# Fitting a minibinder to a lysine-lined patch on a C26 peptidase

How can a small protein cover exposed hydrophobic side chains while accommodating the charges around them? This site, on a peptidase C26 family protein from Lactobacillales, posed that problem by mixing leucines and phenylalanines with lysines and glutamates. All structures and binding effects described here, however plausible, were computed rather than measured.

Target sequence: MIGISSNLLTTPLPDTITNQRYHLSTDYIRSVVEAGGLPMILPQLNKKAAKEIVQKIDGLILSGGLDVHPSTYQQQIQDESYSYSVERDQYELALLKEALKQNKPVLGICRGAQLINSAFGGNLVADIEAKLPKSKTKHIQELEPEKGTHGITICQNSILYRILKEPSLVVNSFHHQAVNQVGKGLKASSWTEDGLIESIEGTEFKFLVGVQWHPEIMSGNDLASQLLFQRFVEATK

Starting binder: RVDIELRVRLDGDELRARVDAPGARARAEPQPFPGDGVFIVFIEVERDGQRARFPKFYDPDEDDDDAVFELEYEFDDD

Co-folded model of the target and the binder:
């Protein structure tokens, strides 16, 4: 059973009625099923429920979504135009803690990788274009989302390298933030040409990997993305 | 197998840890897990040239300020 975190969005309706719905790309579901896992979409609950939810799953995927709130990595809001959910952050931190405490595999994707880093005391680049104004790498791509747009270099002494057996990879990109300082107990395992961290891992855990790109979008036709999900699902057995 | 006694003490915001592992060399490295008010204690155990490092969580909301954990680690000796 693979628990996948979801995004709780408020949809405005006519006559001031609002409707909250859980959103999760079907790409996560497909990626897990094709890797031989059984997916479960997790609701956004509270900290007290996280222990029992994690007890009923064999592995956790922290999905993409809205920006991590700066208070989650001990910084102040720099631009109020960004969308946040402190409630999602706090619930997913509790899910992550319980998964690691129960020695269950964790895969963080995009926002999920940034949340893992924040949980270990690391921080984020709040805006890539502001930090790297001269970079030629596009971190929000204009190509089809399932196609790779930029290269990454992979550390050979890493979980990611052991999974992929490649020193480099071309990945998709849909993020304006990135990991900056890596949290204590984690290490960076891949980088872009402009020096941004594209993956992190915790080697003292059964499986703890965060990736900045969206392998779930690519997994229909990309072997590296398929291997990542396969090895994650294998670690849950 | 190595029997491990981990003793922790929470003093304000700082977690202190001691570890004892008869027949092995051991150390404990506590660190905070921000955002949830808990700690991870990384335990390293070495015996006969074999080394292992693994985590143990301490939760001040569930565990005592002065707590003792009895743990086991099995090196591949079988």
């Amino acid at each position: 059973m693979i628990g996948i975190s979801s995004n709780l969005l408020t949809t405005p309706l006519p006559d001031t009625i609002t409707n909250q719905r859980y959103h999760l790309s079907t790409d996560y579901i497909r990626s897990v099923v094709e890797a031989g896992g059984l997916p479960m979409i997790l609701p956004q609950l509270n900290k007290k429920a996280a222990k029992e939810i994690v007890q009923k799953i064999d592995g956790l995927i922290l999905s993409g979504g809205l920006d991590v709130h700066p208070s989650t990595y001990q910084q102040q809001i720099q631009d109020e135009s960004y969308s946040y959910s402190v409630e999602r952050d706090q619930y997913e931190l509790a899910l992550l803690k319980e998964a690691l405490k129960q020695n269950k595999p964790v895969l963080g994707i995009c926002r999920g990788a940034q949340l893992i880093n924040s949980a270990f005391g690391g921080n984020l680049v709040a805006d890539i274009e502001a930090k790297l104004p001269k970079s030629k790498t596009k971190h929000i791509q204009e190509l089809e989302p399932e196609k790779g747009t930029h290269g990454i270099t992979i550390c050979q002494n890493s979980i990611l390298y052991r999974i992929l057996k490649e020193p480099s990879l071309v990945v998709n990109s849909f993020h304006h933030q990135a990991v900056n300082q890596v949290g204590k107990g984690l290490k960076a395992s891949s980088w872009t040409e402009d020096g941004l961290i594209e993956s992190i891992e915790g080697t003292e855990f059964k499986f703890l990997v965060g990736v900045q790109w969206h392998p779930e979008i690519m997994s229909g036709n990309d072997l590296a993305s398929q291997l990542l999900f396969q090895r994650f699902v294998e670690a849950t057995k | 197998r190595v029997d491990i006694e981990l003793r922790v003490r929470l003093d304000g915001d700082e977690l202190r840890a001691r570890v004892d592992a008869p027949g092995a060399r051991a150390r404990a490295e506590p660190q905070p897990f921000p955002g949830d008010g808990v700690f991870i204690v990384f335990i390293e155990v070495e015996r006969d040239g074999q080394r292992a490092r693994f985590p143990k969580f301490y939760d001040p909301d569930e565990d005592d300020d002065d707590a003792v954990f009895e743990l086991e680690y099995e090196f591949d000796d079988d």

The site included the target's helical residues L96, K97, L100, K101, A119 and F120, and its loop residues K184, E204 and F205. Each design made one mutation in the parent sequence, meaning the best binder up to that point.

## I40->V

Predicted affinity fell with I40->V. On binder strand 4, I40 had rested against target F120. Valine is one carbon smaller and may have filled that space less well, but the complex could not be modelled reliably.

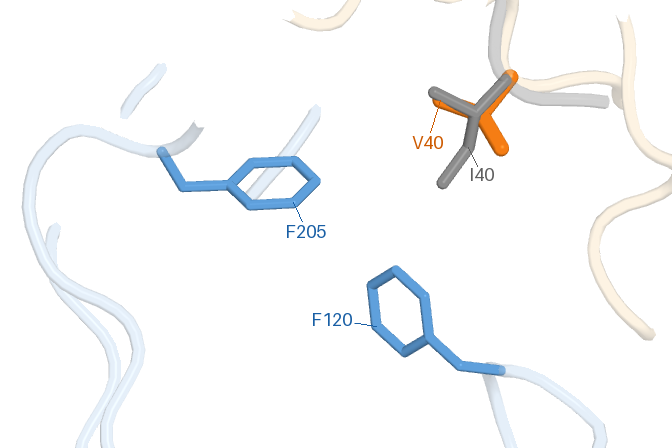
I40->V near target F120 and F205, with the old side chain gray, the new one orange and target residues blue. Each close-up shows one of several predicted models, with close polar atoms joined by dashes; the description keeps to bonds found in a majority of the models.

## F33->V

F33->V was computed to be highly unfavorable. From a binder loop, F33 had lain against target L96, K97, L100, A119 and F120. The variant had no dependable placement, and valine probably could not span the surface that the ring had covered.

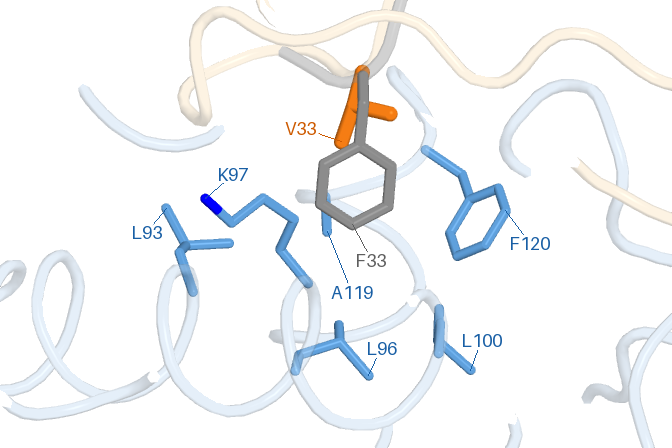
F33->V laid onto the parent's pose, with target L96, K97, L100 and F120.

## E62->K

The charge reversal E62->K lowered predicted affinity sharply. Binder loop residue E62 had formed a salt bridge with target K101, despite lying near target E98. No trustworthy complex emerged, but attraction to K101 presumably became repulsion.

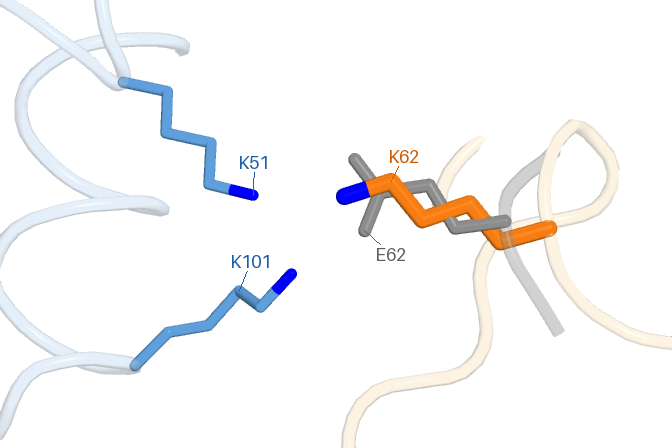
E62->K beside target K51 and K101.

## F57->S

With F57->S, predicted affinity fell steeply. F57, on binder strand 5, had nestled among target K97, L100, K101 and F205. Lysines have hydrocarbon stems that can cushion a ring, and small, polar serine likely forfeited this packing. Its own position remained uncertain.

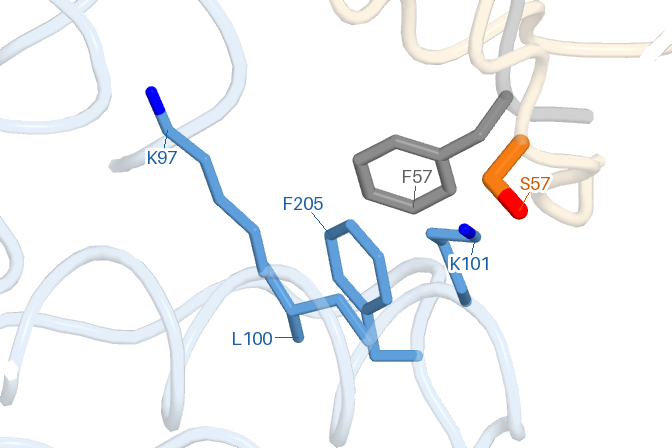
F57->S among target K97, L100, K101 and F205.

## P34->N

Predicted affinity rose greatly with P34->N, and this design became the parent sequence. The binder's loop proline had touched target G121, whereas asparagine made a backbone-to-backbone hydrogen bond with target A119. Proline lacks a backbone NH and restricts loop shape, so its removal may have enabled that bond.

Elsewhere, binder E62 gained a salt bridge with target K51, binder D36 lost its contacts with target K97, and binder D59 came near the like charge of target E98.

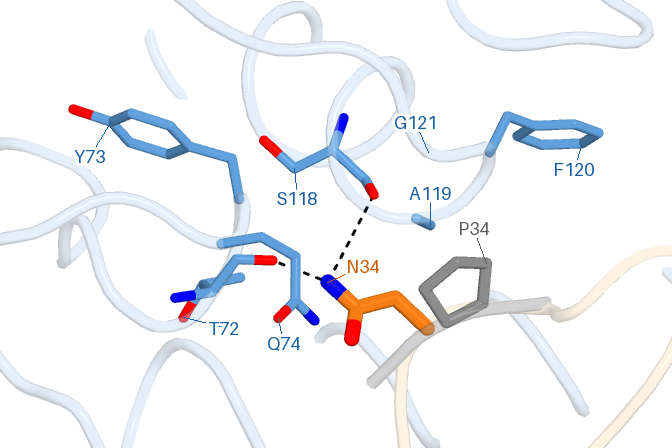
P34->N near target A119, F120 and G121.

## F54->L

F54->L left predicted affinity about the same and was not kept. On binder strand 5, F54 had only grazed target E204, and leucine made no consistent contact, suggesting a peripheral position. Target F120 exchanged binder I40 for F42 as a partner, and target F205 lost touch with binder F57.

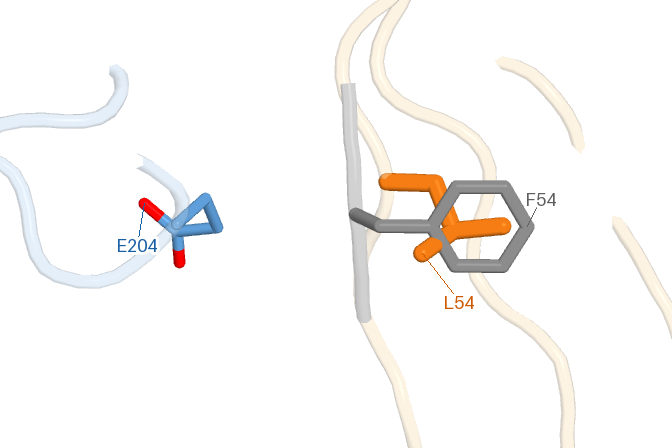
F54->L beside target E204.

## F57->Y

Adding a hydroxyl through F57->Y was computed to be strongly unfavorable. The binder's phenylalanine had fitted against target K97, L100, K101 and F205, but the tyrosine variant found no reliable arrangement. The hydroxyl may have lacked room or a hydrogen-bonding partner.

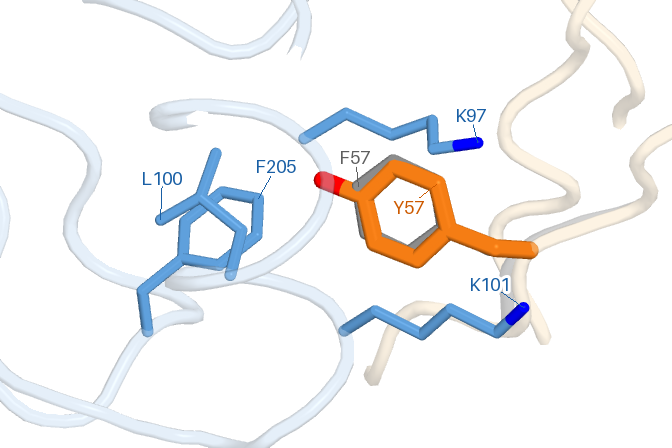
F57->Y with target K97, L100, K101 and F205.

## D59->W

D59->W brought a large fall in predicted affinity. In this parent, binder loop residue D59 had formed salt bridges with target K97 and K101. Tryptophan removed the charge and added bulk, either of which could explain why the binder was no longer placed with confidence.

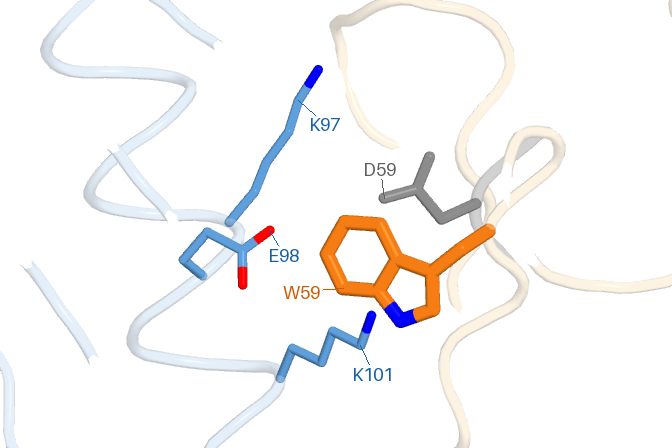
D59->W near target K97, E98 and K101.

## F33->V alongside N34

Repeated in the parent carrying N34, F33->V again cut predicted affinity severely. The binder's ring had still covered target L96, K97, L100, A119 and F120, and without it the docking was uncertain. The neighboring asparagine apparently could not compensate.

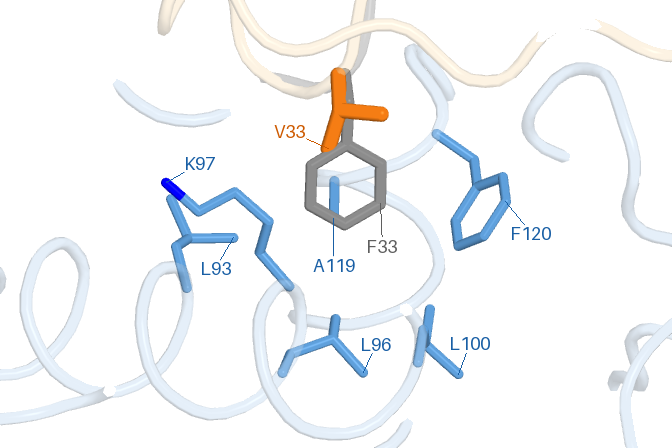
F33->V among target L96, L100, A119 and F120.

## Q31->W

Q31->W, on binder strand 3, was computed to be very unfavorable. Glutamine had leaned on target K184 and hydrogen-bonded to its backbone. Tryptophan instead met target A119 and F120, and the binder shifted. Binder E29 and P32 gained contacts, but F33 lost target L96, K97 and L100, probably a poor exchange.

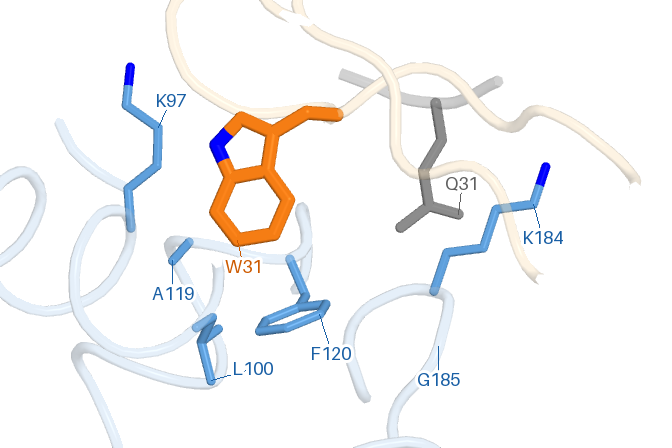
Q31->W with target A119, F120 and K184.

## D59->Y

Predicted affinity dropped far below the parent's with D59->Y, and the modelled complex was unreliable. Like tryptophan, tyrosine could not reproduce the binder aspartate's salt bridges to target K97 and K101. Those attractions seemed to outweigh any repulsion from target E98.

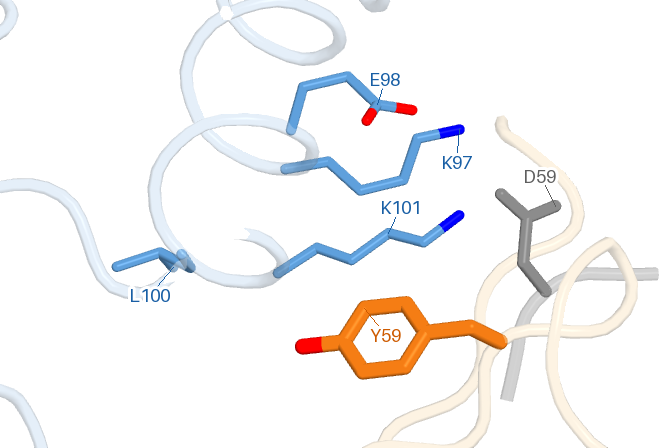
D59->Y beside target K97, E98 and K101.

## F33->W

Enlarging the ring with F33->W lowered predicted affinity. Tryptophan touched the same target residues as phenylalanine, but binder F57 lost target F205 and binder E62 lost its bridge to target K51. The larger ring may have fitted only at the expense of packing and charge pairing elsewhere.

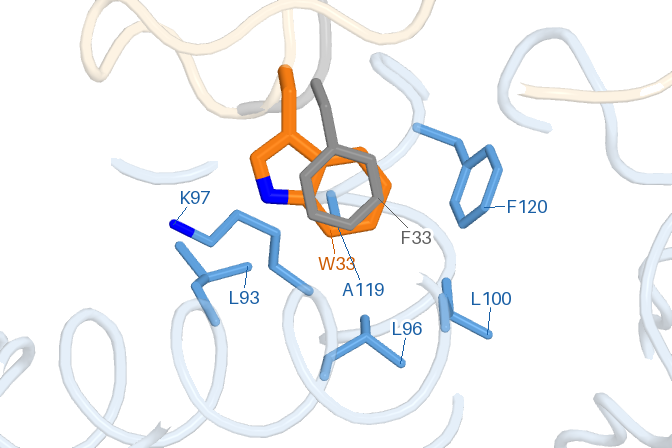
F33->W among target L96, K97, L100 and F120.

## F57->D

F57->D was computed to be deeply unfavorable, and gave no credible placement. Although target K97 and K101 had flanked the binder's ring, so had L100 and F205. A short carboxylate was probably a poor match for those nonpolar surfaces, even with positive charges nearby.

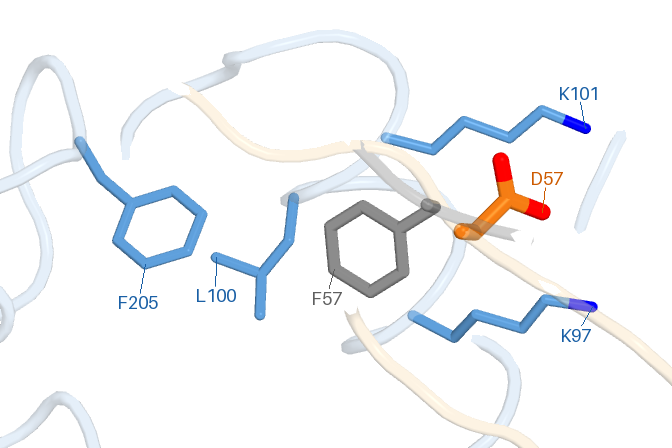
F57->D near target K97, L100, K101 and F205.

## F57->Q

Predicted affinity also fell heavily with F57->Q. Glutamine stayed against target K97 and K101 and hydrogen-bonded to the K97 backbone, but lacked the ring's contacts with L100 and F205. Binder I40 picked up target F205, while binder Q31 lost its hydrogen bond. The new polar interaction apparently could not replace hydrophobic burial.

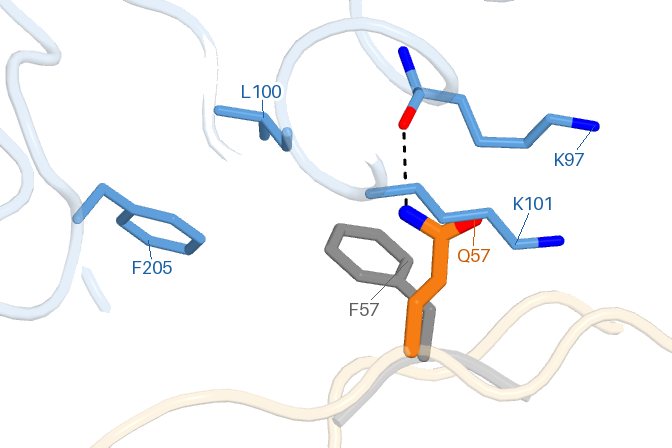
F57->Q with target K97, L100, K101 and F205.

## R53->K

R53->K, on binder strand 5, was computed to be roughly neutral, so the parent sequence stayed. Lysine still lay against target E204 but lost arginine's salt bridge to it, suggesting that this ion pair contributed little.

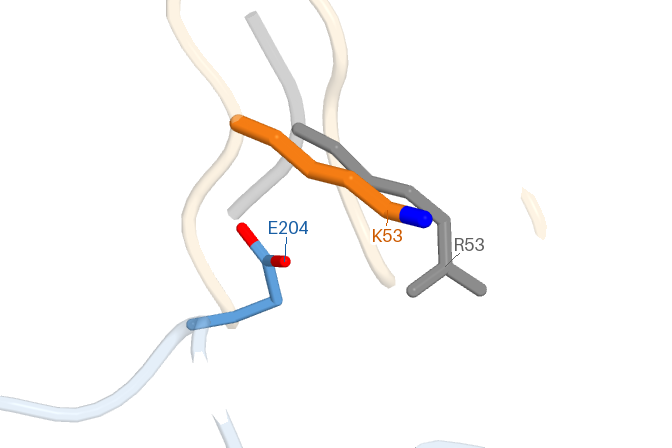
R53->K beside target E204.

## Q31->E

Predicted affinity hardly moved with Q31->E, which was not carried forward. The binder's glutamate remained against target K184 without the hydrogen bond to its backbone. That bond therefore seemed dispensable, pointing to bulk and the shifted binder as the trouble with tryptophan here.

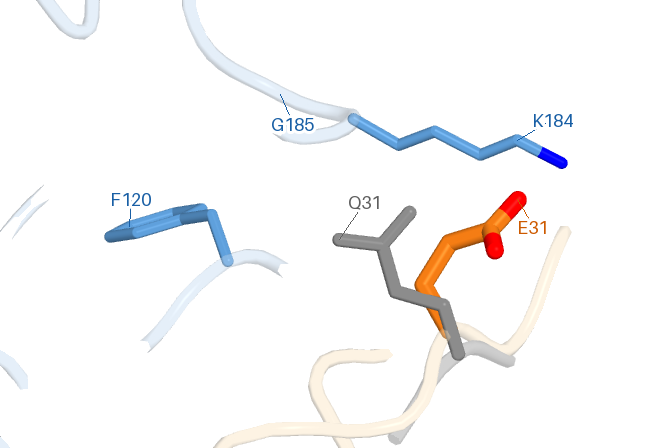
Q31->E near target F120, K184 and G185.

## V38->T

V38->T raised predicted affinity and joined N34 in the parent sequence. In this binder loop, both valine and threonine rested on target K97, so the contacts did not explain the gain. A hydroxyl in place of a methyl may simply have suited the charged surroundings.

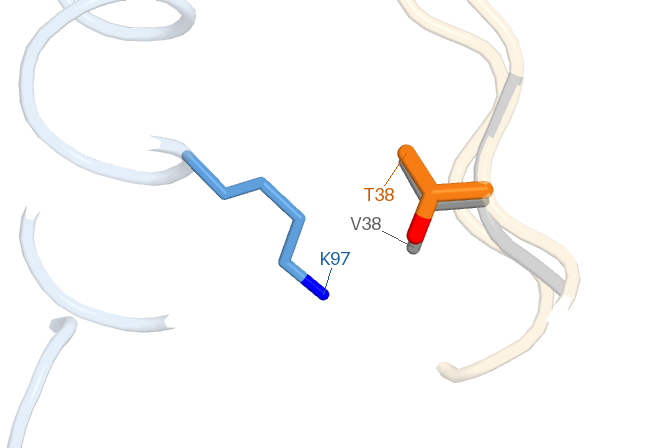
V38->T beside target K97.

## N34->W

N34->W was computed to be unfavorable. In this parent, binder N34 had touched target L93 and hydrogen-bonded to its backbone. Tryptophan kept the L93 packing and the backbone bond with target A119, and also leaned on A119, while binder D36 regained its bridge to target K97. Losing the L93 hydrogen bond, or accommodating the bulk, may have outweighed those gains.

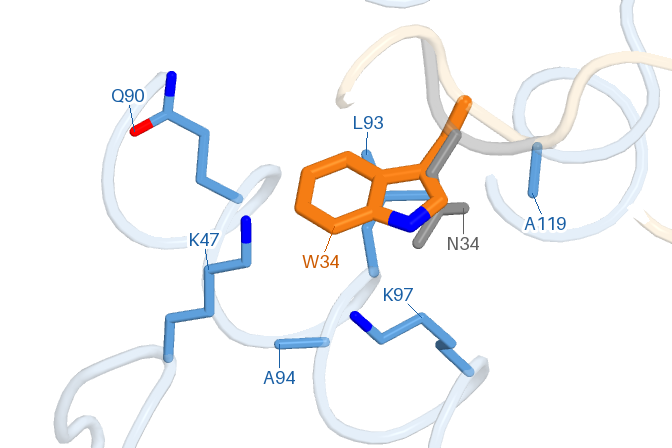
N34->W among target L93, K97 and A119.

## The resulting binder

The best design combined P34->N and V38->T, with predicted affinity far above the start and a confidently modelled interface.

Final binder: RVDIELRVRLDGDELRARVDAPGARARAEPQPFNGDGTFIVFIEVERDGQRARFPKFYDPDEDDDDAVFELEYEFDDD

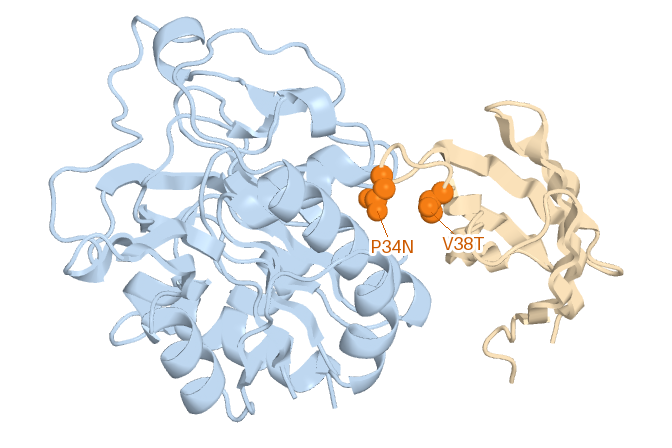
The final complex, with the target pale blue, the binder pale orange and the side chains changed by P34->N and V38->T as orange spheres.

## What this target wants

The predictions favored phenylalanine at binder positions 33 and 57, the first covering target L96, L100 and F120, the second L100 and F205. Isoleucine was preferred to valine at 40. Around this core, they favored acidic residues at 59 and 62, facing the target's lysines.

In the binder's loop, they favored modest polar side chains: asparagine at 34, hydrogen-bonded to the target backbone, and threonine at 38. Positions 31, 53 and 54 tolerated conservative mutations without predicted gain.

The models argued against shrinking, enlarging or adding polarity to the core rings, reversing the charge at 62, and placing bulky aromatics at 31, 34 or 59.